Designing a minibinder against a pyridoxamine 5'-phosphate oxidase domain

An aspartate at the end of a helix, with an arginine just before it and a tryptophan just after, marked the site we will look at. The target was a pyridoxamine 5'-phosphate oxidase N-terminal domain-containing protein from Methanomicrobiales, and the binder was a helical protein of 91 residues.

Target sequence: MVIMPDNLVALLRDWHSVPVATTGADGMPNVAAKSIMVRDPETIIWGELYFMQTYENLTRHPVASLCVWEWTSPFTAYKVKGRVVIHRHDKVTAALDKRVWAGHTEEFATRIEGMAAVVLTVEEIYDQTPRLEAAGKRIA

Starting binder sequence: SNEPFDEFEFQNLKNFLWNLALVYGVSPMAVRALVRALQRPERGAAVAAAFEAMSRRDRRKVLRQLAKGIKKADPEFARNLRRLRRYVLGQ

Backbone model:
């Protein structure tokens, strides 16, 4: 278990969503944009509402990778890898669902019941900033 | 006040702000600056500064969508949107 540095947390909080990569049953990679939340400096949480390929892949092989970057000057980038626990029908999912709906601006007709909460525990962090001496370096 | 938002309140405000770029054509970099400003300890002043740096057209869009969002949101989120509006107005 590793602690995300402050500037990585800030980047994860800046953007609407980040790409999350998972592994398919035949080894085929999948990537999908997820609106993640930094639950604490060690964990990332998001909801699976429609139970598509990301959810299926994580149920089978509970590891994920994600990346986040700043594309303006100065350019910075990170890659994060971690292990996933999927929550269904428990207090973790109830807490996430409650918070999501509390801030919802749409009419009630779009409420999704039975969402899954995906909790990623960070295990590896890499500096992906493209510079000669530091590109791809594992920093935790 | 400059009270921090909890993580879920922040996430909902962030989603609102990013829809300004994704749906309403506000500059993505201007939206990013507003989202960053919300993360600062002096968030009220930081948001006011980020808002003033935007084009006049984008500032009008922000205020219009805040007004619409405040009317449509549930009471808790509407309260947070009113806080955001006070920040952009320098209040």
């Amino acid at each position: 278990m590793v602690i995300m540095p402050d500037n990585l947390v800030a980047l994860l909080r800046d953007w609407h969503s980040v790409p999350v990569a998972t592994t398919g049953a035949d080894g085929m990679p999948n990537v999908a944009a997820k609106s993640i939340m930094v639950r604490d400096p060690e964990t990332i949480i998001w909801g699976e509402l429609y139970f598509m390929q990301t959810y299926e892949n994580l149920t089978r092989h509970p590891v994920a990778s994600l990346c986040v970057w700043e594309w303006t000057s100065p350019f910075t980038a990170y890659k994060v890898k971690g292990r996933v626990v999927i929550h269904r029908h428990d207090k973790v999912t109830a807490a996430l669902d409650k918070r999501v709906w509390a801030g919802h601006t749409e009419e009630f007709a779009t409420r999704i019941e039975g969402m899954a909460a995906v909790v990623l525990t960070v295990e590896e962090i890499y500096d992906q900033t493209p510079r000669l001496e530091a590109a791809g370096k594992r920093i935790a | 006040s400059n009270e921090p938002f909890d993580e879920f309140e922040f996430q909902n405000l962030k989603n609102f702000l990013w829809n300004l770029a994704l749906v309403y054509g506000v500059s993505p970099m201007a939206v990013r600056a507003l989202v960053r400003a919300l993360q600062r300890p002096e968030r009220g002043a930081a948001v006011a500064a980020a808002f003033e740096a935007m084009s006049r057209r984008d500032r009008r869009k922000v205020l219009r969508q805040l007004a619409k969002g405040i009317k449509k949101a549930d009471p808790e989120f509407a309260r947070n949107l009113r806080r955001l509006r006070r920040y952009v107005l320098g209040q």

All structures and binding outcomes here were computed, and none was measured in an experiment.

That aspartate was the target's Asp14, and it formed salt bridges with Arg32 and Arg36 on the binder's second helix. The binder's first helix ran past the target's Arg13, Trp15 and His16, a strand carrying Met37, and a helix carrying Arg99. Each trial mutated the best binder so far, which we will call the parent.

Trial 1. F10H and N12T left predicted affinity about where it was. In the first helix, Phe10 had rested against the target's Arg13, which histidine only grazed. Position 12 traded the target's Gly103 for Ala102. The pose shifted, and the binder's Phe8 gained contacts while its Arg36 lost the salt bridge to the target's Asp14, so gains and losses may have cancelled. The starting design remained the parent.

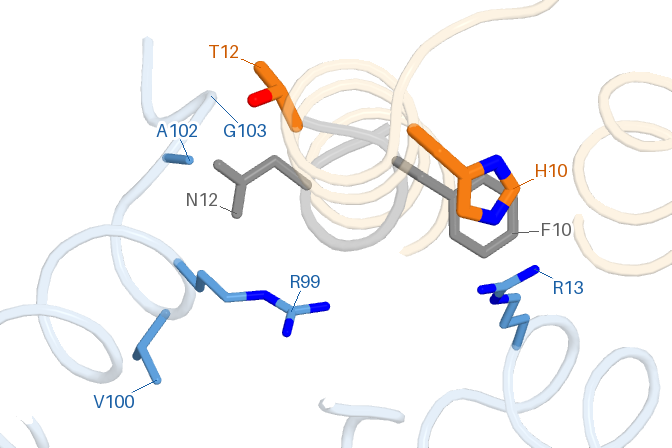
F10H and N12T near the target's Arg13, Ala102 and Gly103, with old side chains gray, new ones orange and target residues blue. The close-ups each come from a single predicted structure, whose polar contacts are dashed; the text goes by what most predictions agree on, which may be fewer bonds.

Trial 2. N15I with D74K was predicted to improve binding. Asn15, in the first helix, had scarcely reached the target's His16, whereas isoleucine packed against it. Loop residue 74 had brushed the target's Trp101 and Ala102, and as lysine it lay near Arg111, a like charge. The nonpolar contact seemed the likelier source of the gain, though neither mutation was tried alone. Both were carried forward.

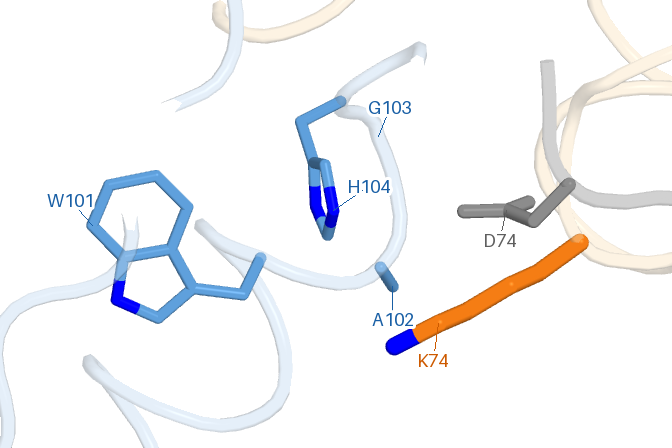
D74K beside the target's Trp101, Ala102, Gly103 and His104.

Trial 3. With F8Q and R36H, the binder was predicted to bind more weakly. Phe8 had lain across the target's Met37, Leu96 and Arg99, but glutamine kept only Arg99, to which it hydrogen-bonded. Arg36 had formed salt bridges with the target's Asp14 and Glu70, and the shorter, largely neutral histidine reached only Asp14. The new hydrogen bonds apparently did not repay the lost packing and charge pairing, and the parent stood.

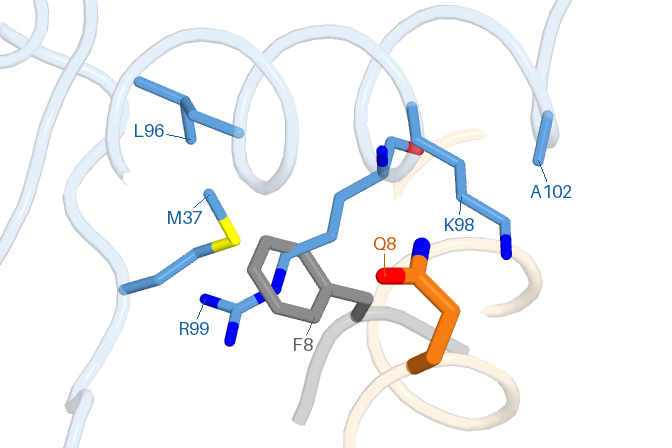
F8Q among the target's Met37, Leu96 and Arg99.

Trial 4. Predicted affinity decreased sharply with R32N and R36N. Both arginines had paired with the target's Asp14 and Glu70, and Arg32 had also leaned on its Trp15. Asparagine has neither the charge nor the reach for that job. The model could not place this variant reliably, so there were no new contacts to inspect, but an acidic patch left without partners was a plausible cause. The pair was discarded.

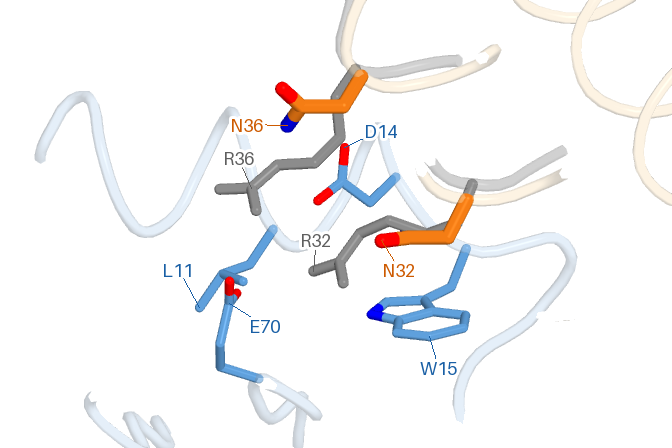
R32N and R36N with the target's Asp14, Trp15 and Glu70.

Trial 5. F8W, W18V and V23Q, all in the first helix, were predicted to impair binding severely. Phe8 had covered the patch around the target's Met37, and Val23 had touched its Phe108. Trp18 had packed against the target's Trp15 and His16 and hydrogen-bonded to the backbone of Asp14, which a valine side chain cannot do. No trustworthy complex emerged, so the blame could not be divided. None was kept.

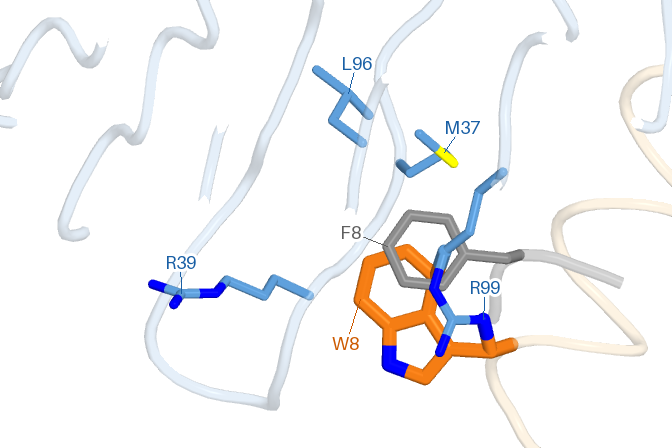
F8W near the target's Met37, Arg39, Leu96 and Arg99.

Trial 6. The variant carrying K14L and K68A was predicted to bind far more weakly, and its placement was uncertain. The binder's Lys14 had donated hydrogen bonds to the backbone of the target's Arg13 and Trp15, while Lys68, in the fourth helix, had only skimmed its Glu107. Suspicion therefore fell on leucine, which offers backbone carbonyls no donor. The parent was retained.

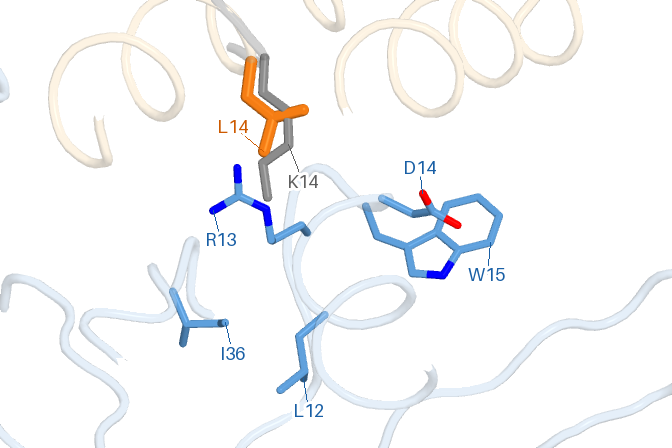
K14L, laid onto the parent's pose, near the target's Arg13, Trp15 and Ile36.

Trial 7. Q11I and K14F brought a large decrease in predicted affinity. Gln11 had packed against the target's Met37, a reasonable neighbour for isoleucine. Phenylalanine, however, again removed the donor at binder position 14 and added a rigid ring. With no dependable pose this remained an inference, though it agreed with the leucine result. Both were dropped.

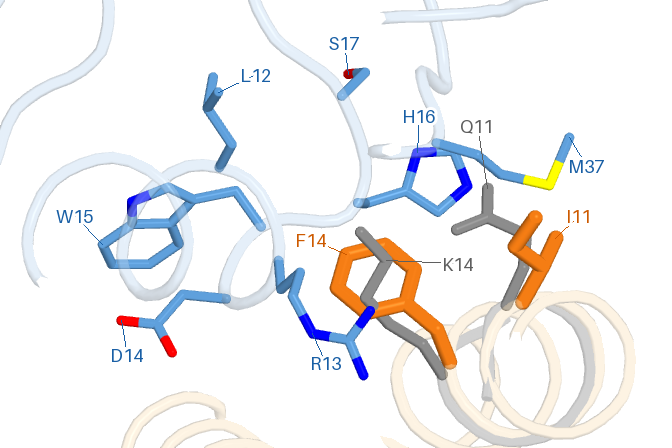
Q11I and K14F, laid onto the parent's pose, near the target's Arg13, Trp15 and Met37.

Trial 8. F10H, Q11F and K14R together increased predicted affinity. Where Gln11 had met only the target's Met37, phenylalanine spread across Ser35, Met37 and Val100, a largely nonpolar surface suited to a ring. Arg14 remained a donor, bonding to the backbone of the target's Trp15 and Ile36. His10 added a hydrogen bond to the backbone of the target's Arg13, not seen in trial 1. Credit could not be split, and this variant became the parent.

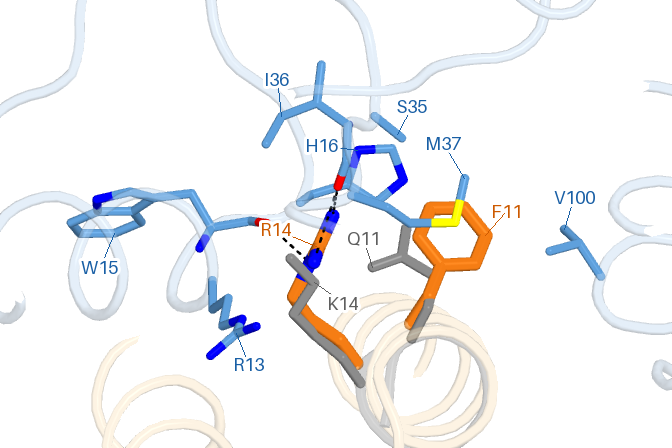
Q11F and K14R among the target's Trp15, Ser35, Ile36, Met37 and Val100.

Trial 9. F11Q, R14K and I15N, which restored the starting residues, were predicted to impair binding. Gln11 hydrogen-bonded to the target's Ser35 but gave up Val100, Lys14 lost the bond to the target's Ile36, and Asn15 hardly met its His16. The binder's Phe8 also slipped off the target's Leu96 and Val100. This suggested that the nonpolar packing had been useful, and the parent was unchanged.

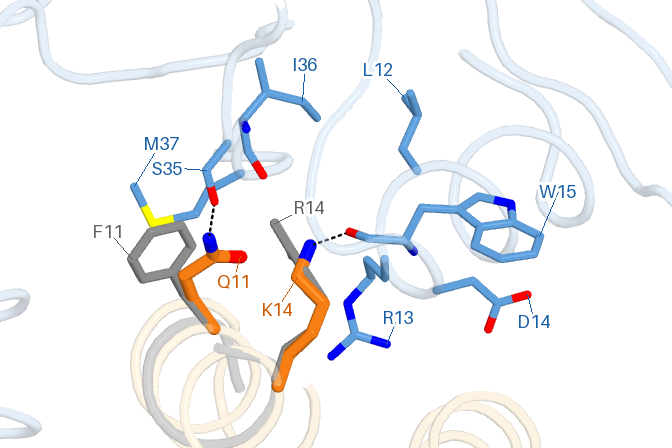
F11Q and R14K near the target's Trp15, Ser35, Ile36 and Met37.

Trial 10. R32E with A73S was predicted to bind much more weakly. Glu32 still lay against the target's Trp15, but the salt bridges to Asp14 and Glu70 were gone, and it now put a negative charge beside Glu70. Loop residue 73 was marginal to the interface as either alanine or serine. Charge reversal was the likely culprit, consistent with trial 4, and neither mutation survived.

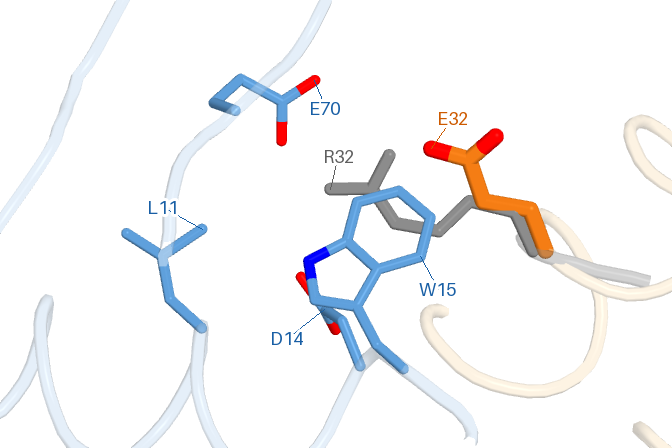
R32E facing the target's Asp14, Trp15 and Glu70.

Trial 11. Predicted affinity fell steeply with F8D and R14K. Asp8 gained a salt bridge to the target's Arg99 but abandoned Met37, Leu96 and Val100. Lys14 held the backbone of the target's Trp15 without reaching Ile36. Since lysine had served in earlier parents, the more probable problem was a small, charged residue at position 8 leaving a hydrophobic patch uncovered. The parent stayed.

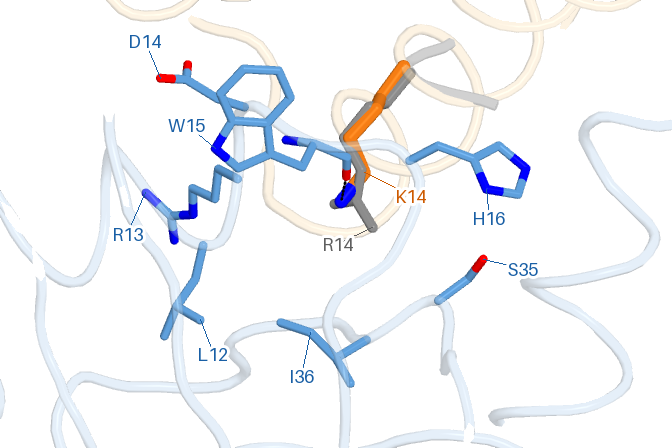
R14K near the target's Arg13, Trp15 and Ile36.

Trial 12. E9Y, L22A and R36K were predicted to impair binding greatly, and the model found no convincing arrangement. Glu9 had been at the fringe of the target's Arg99, Leu22 had packed against its His16, and Arg36 had paired with its Asp14 and Glu70. Alanine offers less packing, and lysine keeps the charge without arginine's broad hydrogen-bonding group. Any of the mutations could have contributed, and all were set aside.

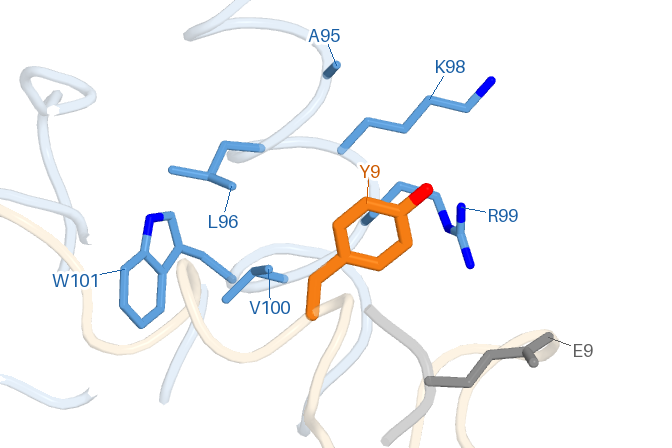
E9Y, laid onto the parent's pose, near the target's Leu96, Lys98 and Arg99.

Trial 13. W18N and R36H produced a variant predicted to bind far more weakly. Asn18 still touched the target's His16, but lost the indole's packing on Trp15 and its hydrogen bond to the Asp14 backbone. His36 offered Asp14 a hydrogen bond in place of arginine's salt bridges. The grip around the target's Asp14 thus seemed to loosen from both helices, and the pair was rejected.

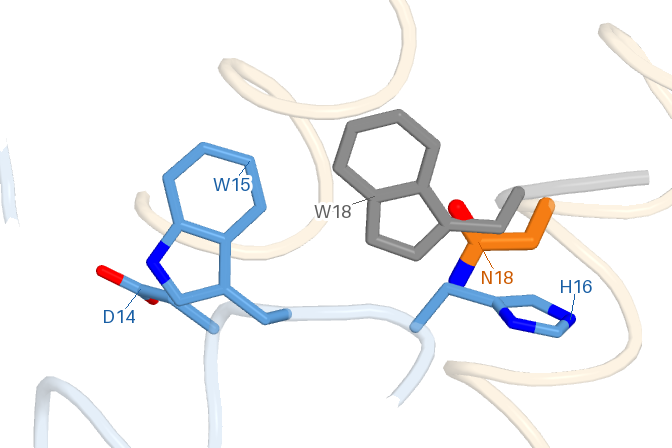
W18N beside the target's Asp14, Trp15 and His16.

Trial 14. N12Q with K72L caused a large drop in predicted affinity. Asn12 had hydrogen-bonded to the backbone of the target's Arg99 and packed against Val100, whereas the longer glutamine moved to Gly103. Position 72, in the fourth helix, had no lasting target contact in either form. The contacts did not explain so large a loss, especially as threonine at position 12 had been tolerated in trial 1. We stayed with the parent.

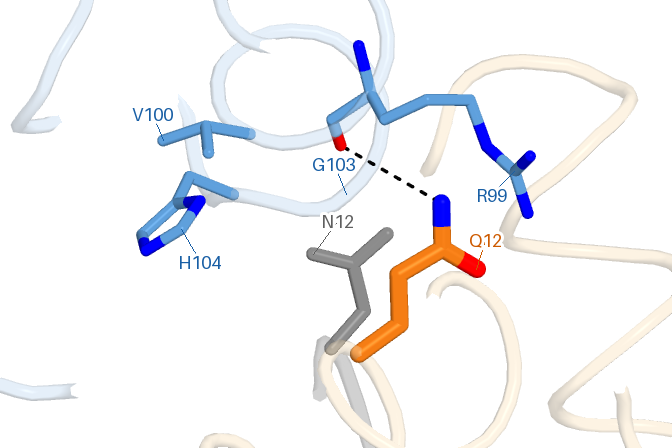
N12Q near the target's Arg99, Val100 and Gly103.

Trial 15. R36I and Q39N, both in the second helix, were predicted to impair binding. Ile36 touched the target's Asp14 but could not pair with its charge or that of Glu70. Gln39 had hydrogen-bonded to the target's Asp14 and the backbone of Ala10, while the shorter asparagine bonded to Arg13 instead. Both charge and reach probably mattered, and neither mutation was adopted.

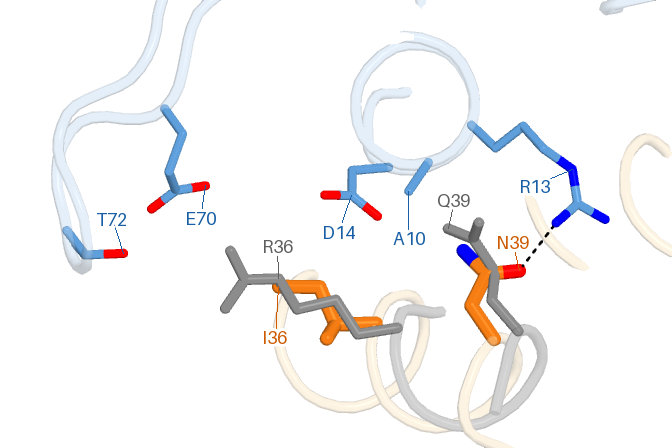
R36I and Q39N near the target's Ala10, Arg13, Asp14 and Glu70.

Trial 16. E7Y, F8L and E76R made little difference to predicted affinity. Tyr7 gave up a salt bridge to the target's Arg13 but packed along Met37, Val38, Arg39 and Ile45. Leu8 kept the target's Leu96 and Arg99, losing Met37 and Val100. In the fifth helix, Arg76 replaced a salt bridge to the target's Arg99 with a like-charge contact. Tyrosine's packing may have offset the losses, and the parent remained.

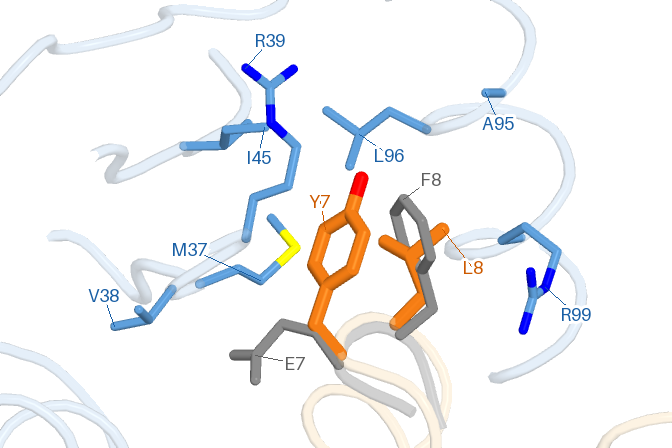
E7Y and F8L near the target's Met37, Arg39, Ile45 and Leu96.

Trial 17. With R14K and V23K, the binder was predicted to bind more tightly. Unlike in trials 9 and 11, Lys14 kept arginine's hydrogen bonds to the backbone of both the target's Trp15 and Ile36, and its packing moved from Arg13 to Trp15. Position 23 had no persistent target contact before or after, and the binder's Glu7 lost its salt bridge to the target's Arg13. The contacts gave no clear reason for the gain. Both mutations entered the parent.

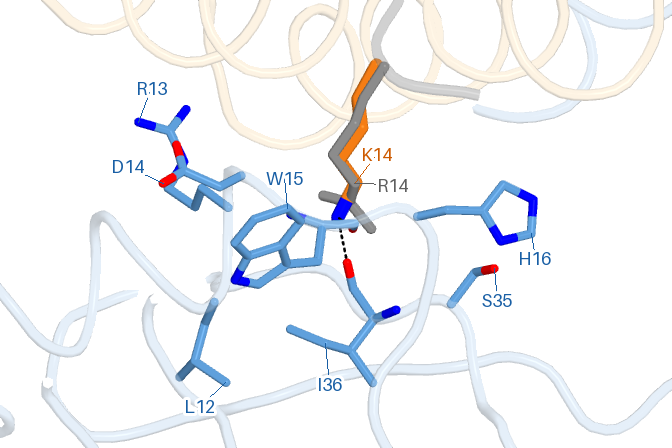
R14K among the target's Arg13, Trp15 and Ile36.

Trial 18. F8R, E9D and F77M decreased predicted affinity. Arg8 only brushed the surface that phenylalanine had covered, and the shorter Asp9 lost glutamate's salt bridge to the target's Arg99. In the fifth helix, Phe77 had rested on the target's Ala102 and Gly103, while methionine moved to Val100 and Trp101. The result fitted a preference for nonpolar packing at position 8, without isolating it. None was carried forward.

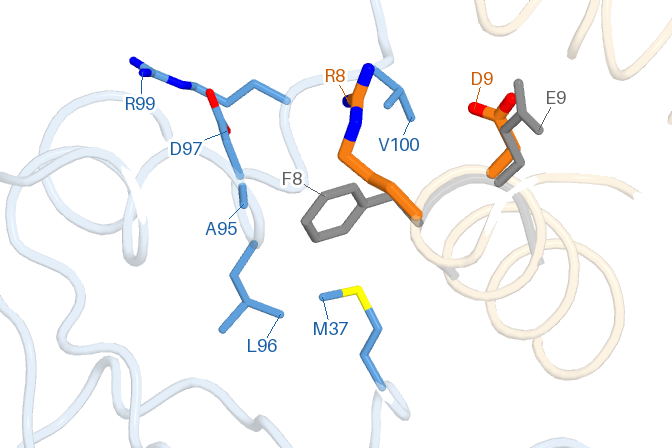
F8R and E9D near the target's Met37, Leu96, Arg99 and Val100.

The best design overall came from trial 17. It differed from the start by F10H, Q11F, N15I, V23K and D74K, was predicted to bind far more tightly, and had a confidently modelled interface.

Final binder sequence: SNEPFDEFEHFNLKIFLWNLALKYGVSPMAVRALVRALQRPERGAAVAAAFEAMSRRDRRKVLRQLAKGIKKAKPEFARNLRRLRRYVLGQ

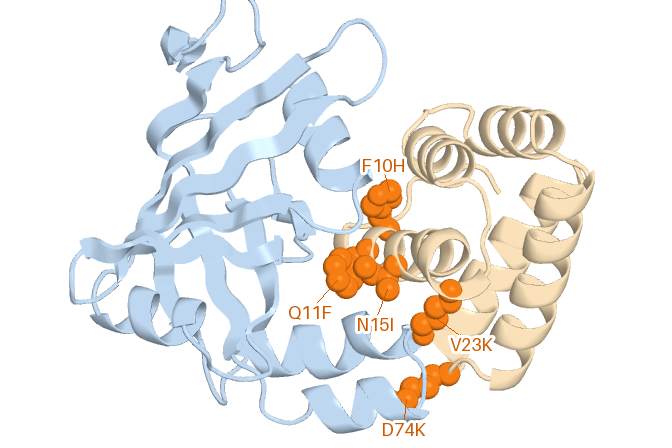
The final complex, with the target pale blue, the binder pale orange and side chains that differ from the start as orange spheres.

So what did this target want? Since mutations always came in groups, the answer rests on recurring patterns. At the target's Asp14 and Glu70, the predictions favored arginines at binder positions 32 and 36, supported by Gln39. Every variant that replaced either arginine lost ground. At the target's backbone around Trp15 and Ile36, they favored a long, positive donor at position 14, either lysine or arginine.

Around the target's Trp15 and His16, the predictions favored tryptophan at binder position 18, with nonpolar Ile15 and Leu22 alongside. On the patch formed by the target's Met37, Leu96 and Val100, they favored phenylalanines at positions 8 and 11. Leucine at position 8 was tolerated in one combination, while the tryptophan variant fared badly. The binder's Asn12 and its acidic Asp6, Glu9 and Glu76 met the target's Arg99, although their individual worth was less certain.

The things to avoid, by these predictions, were neutral or acidic replacements for the arginines, hydrophobic residues at position 14, smaller side chains at position 18, and polar or charged ones at position 8, even when they made a new hydrogen bond or salt bridge.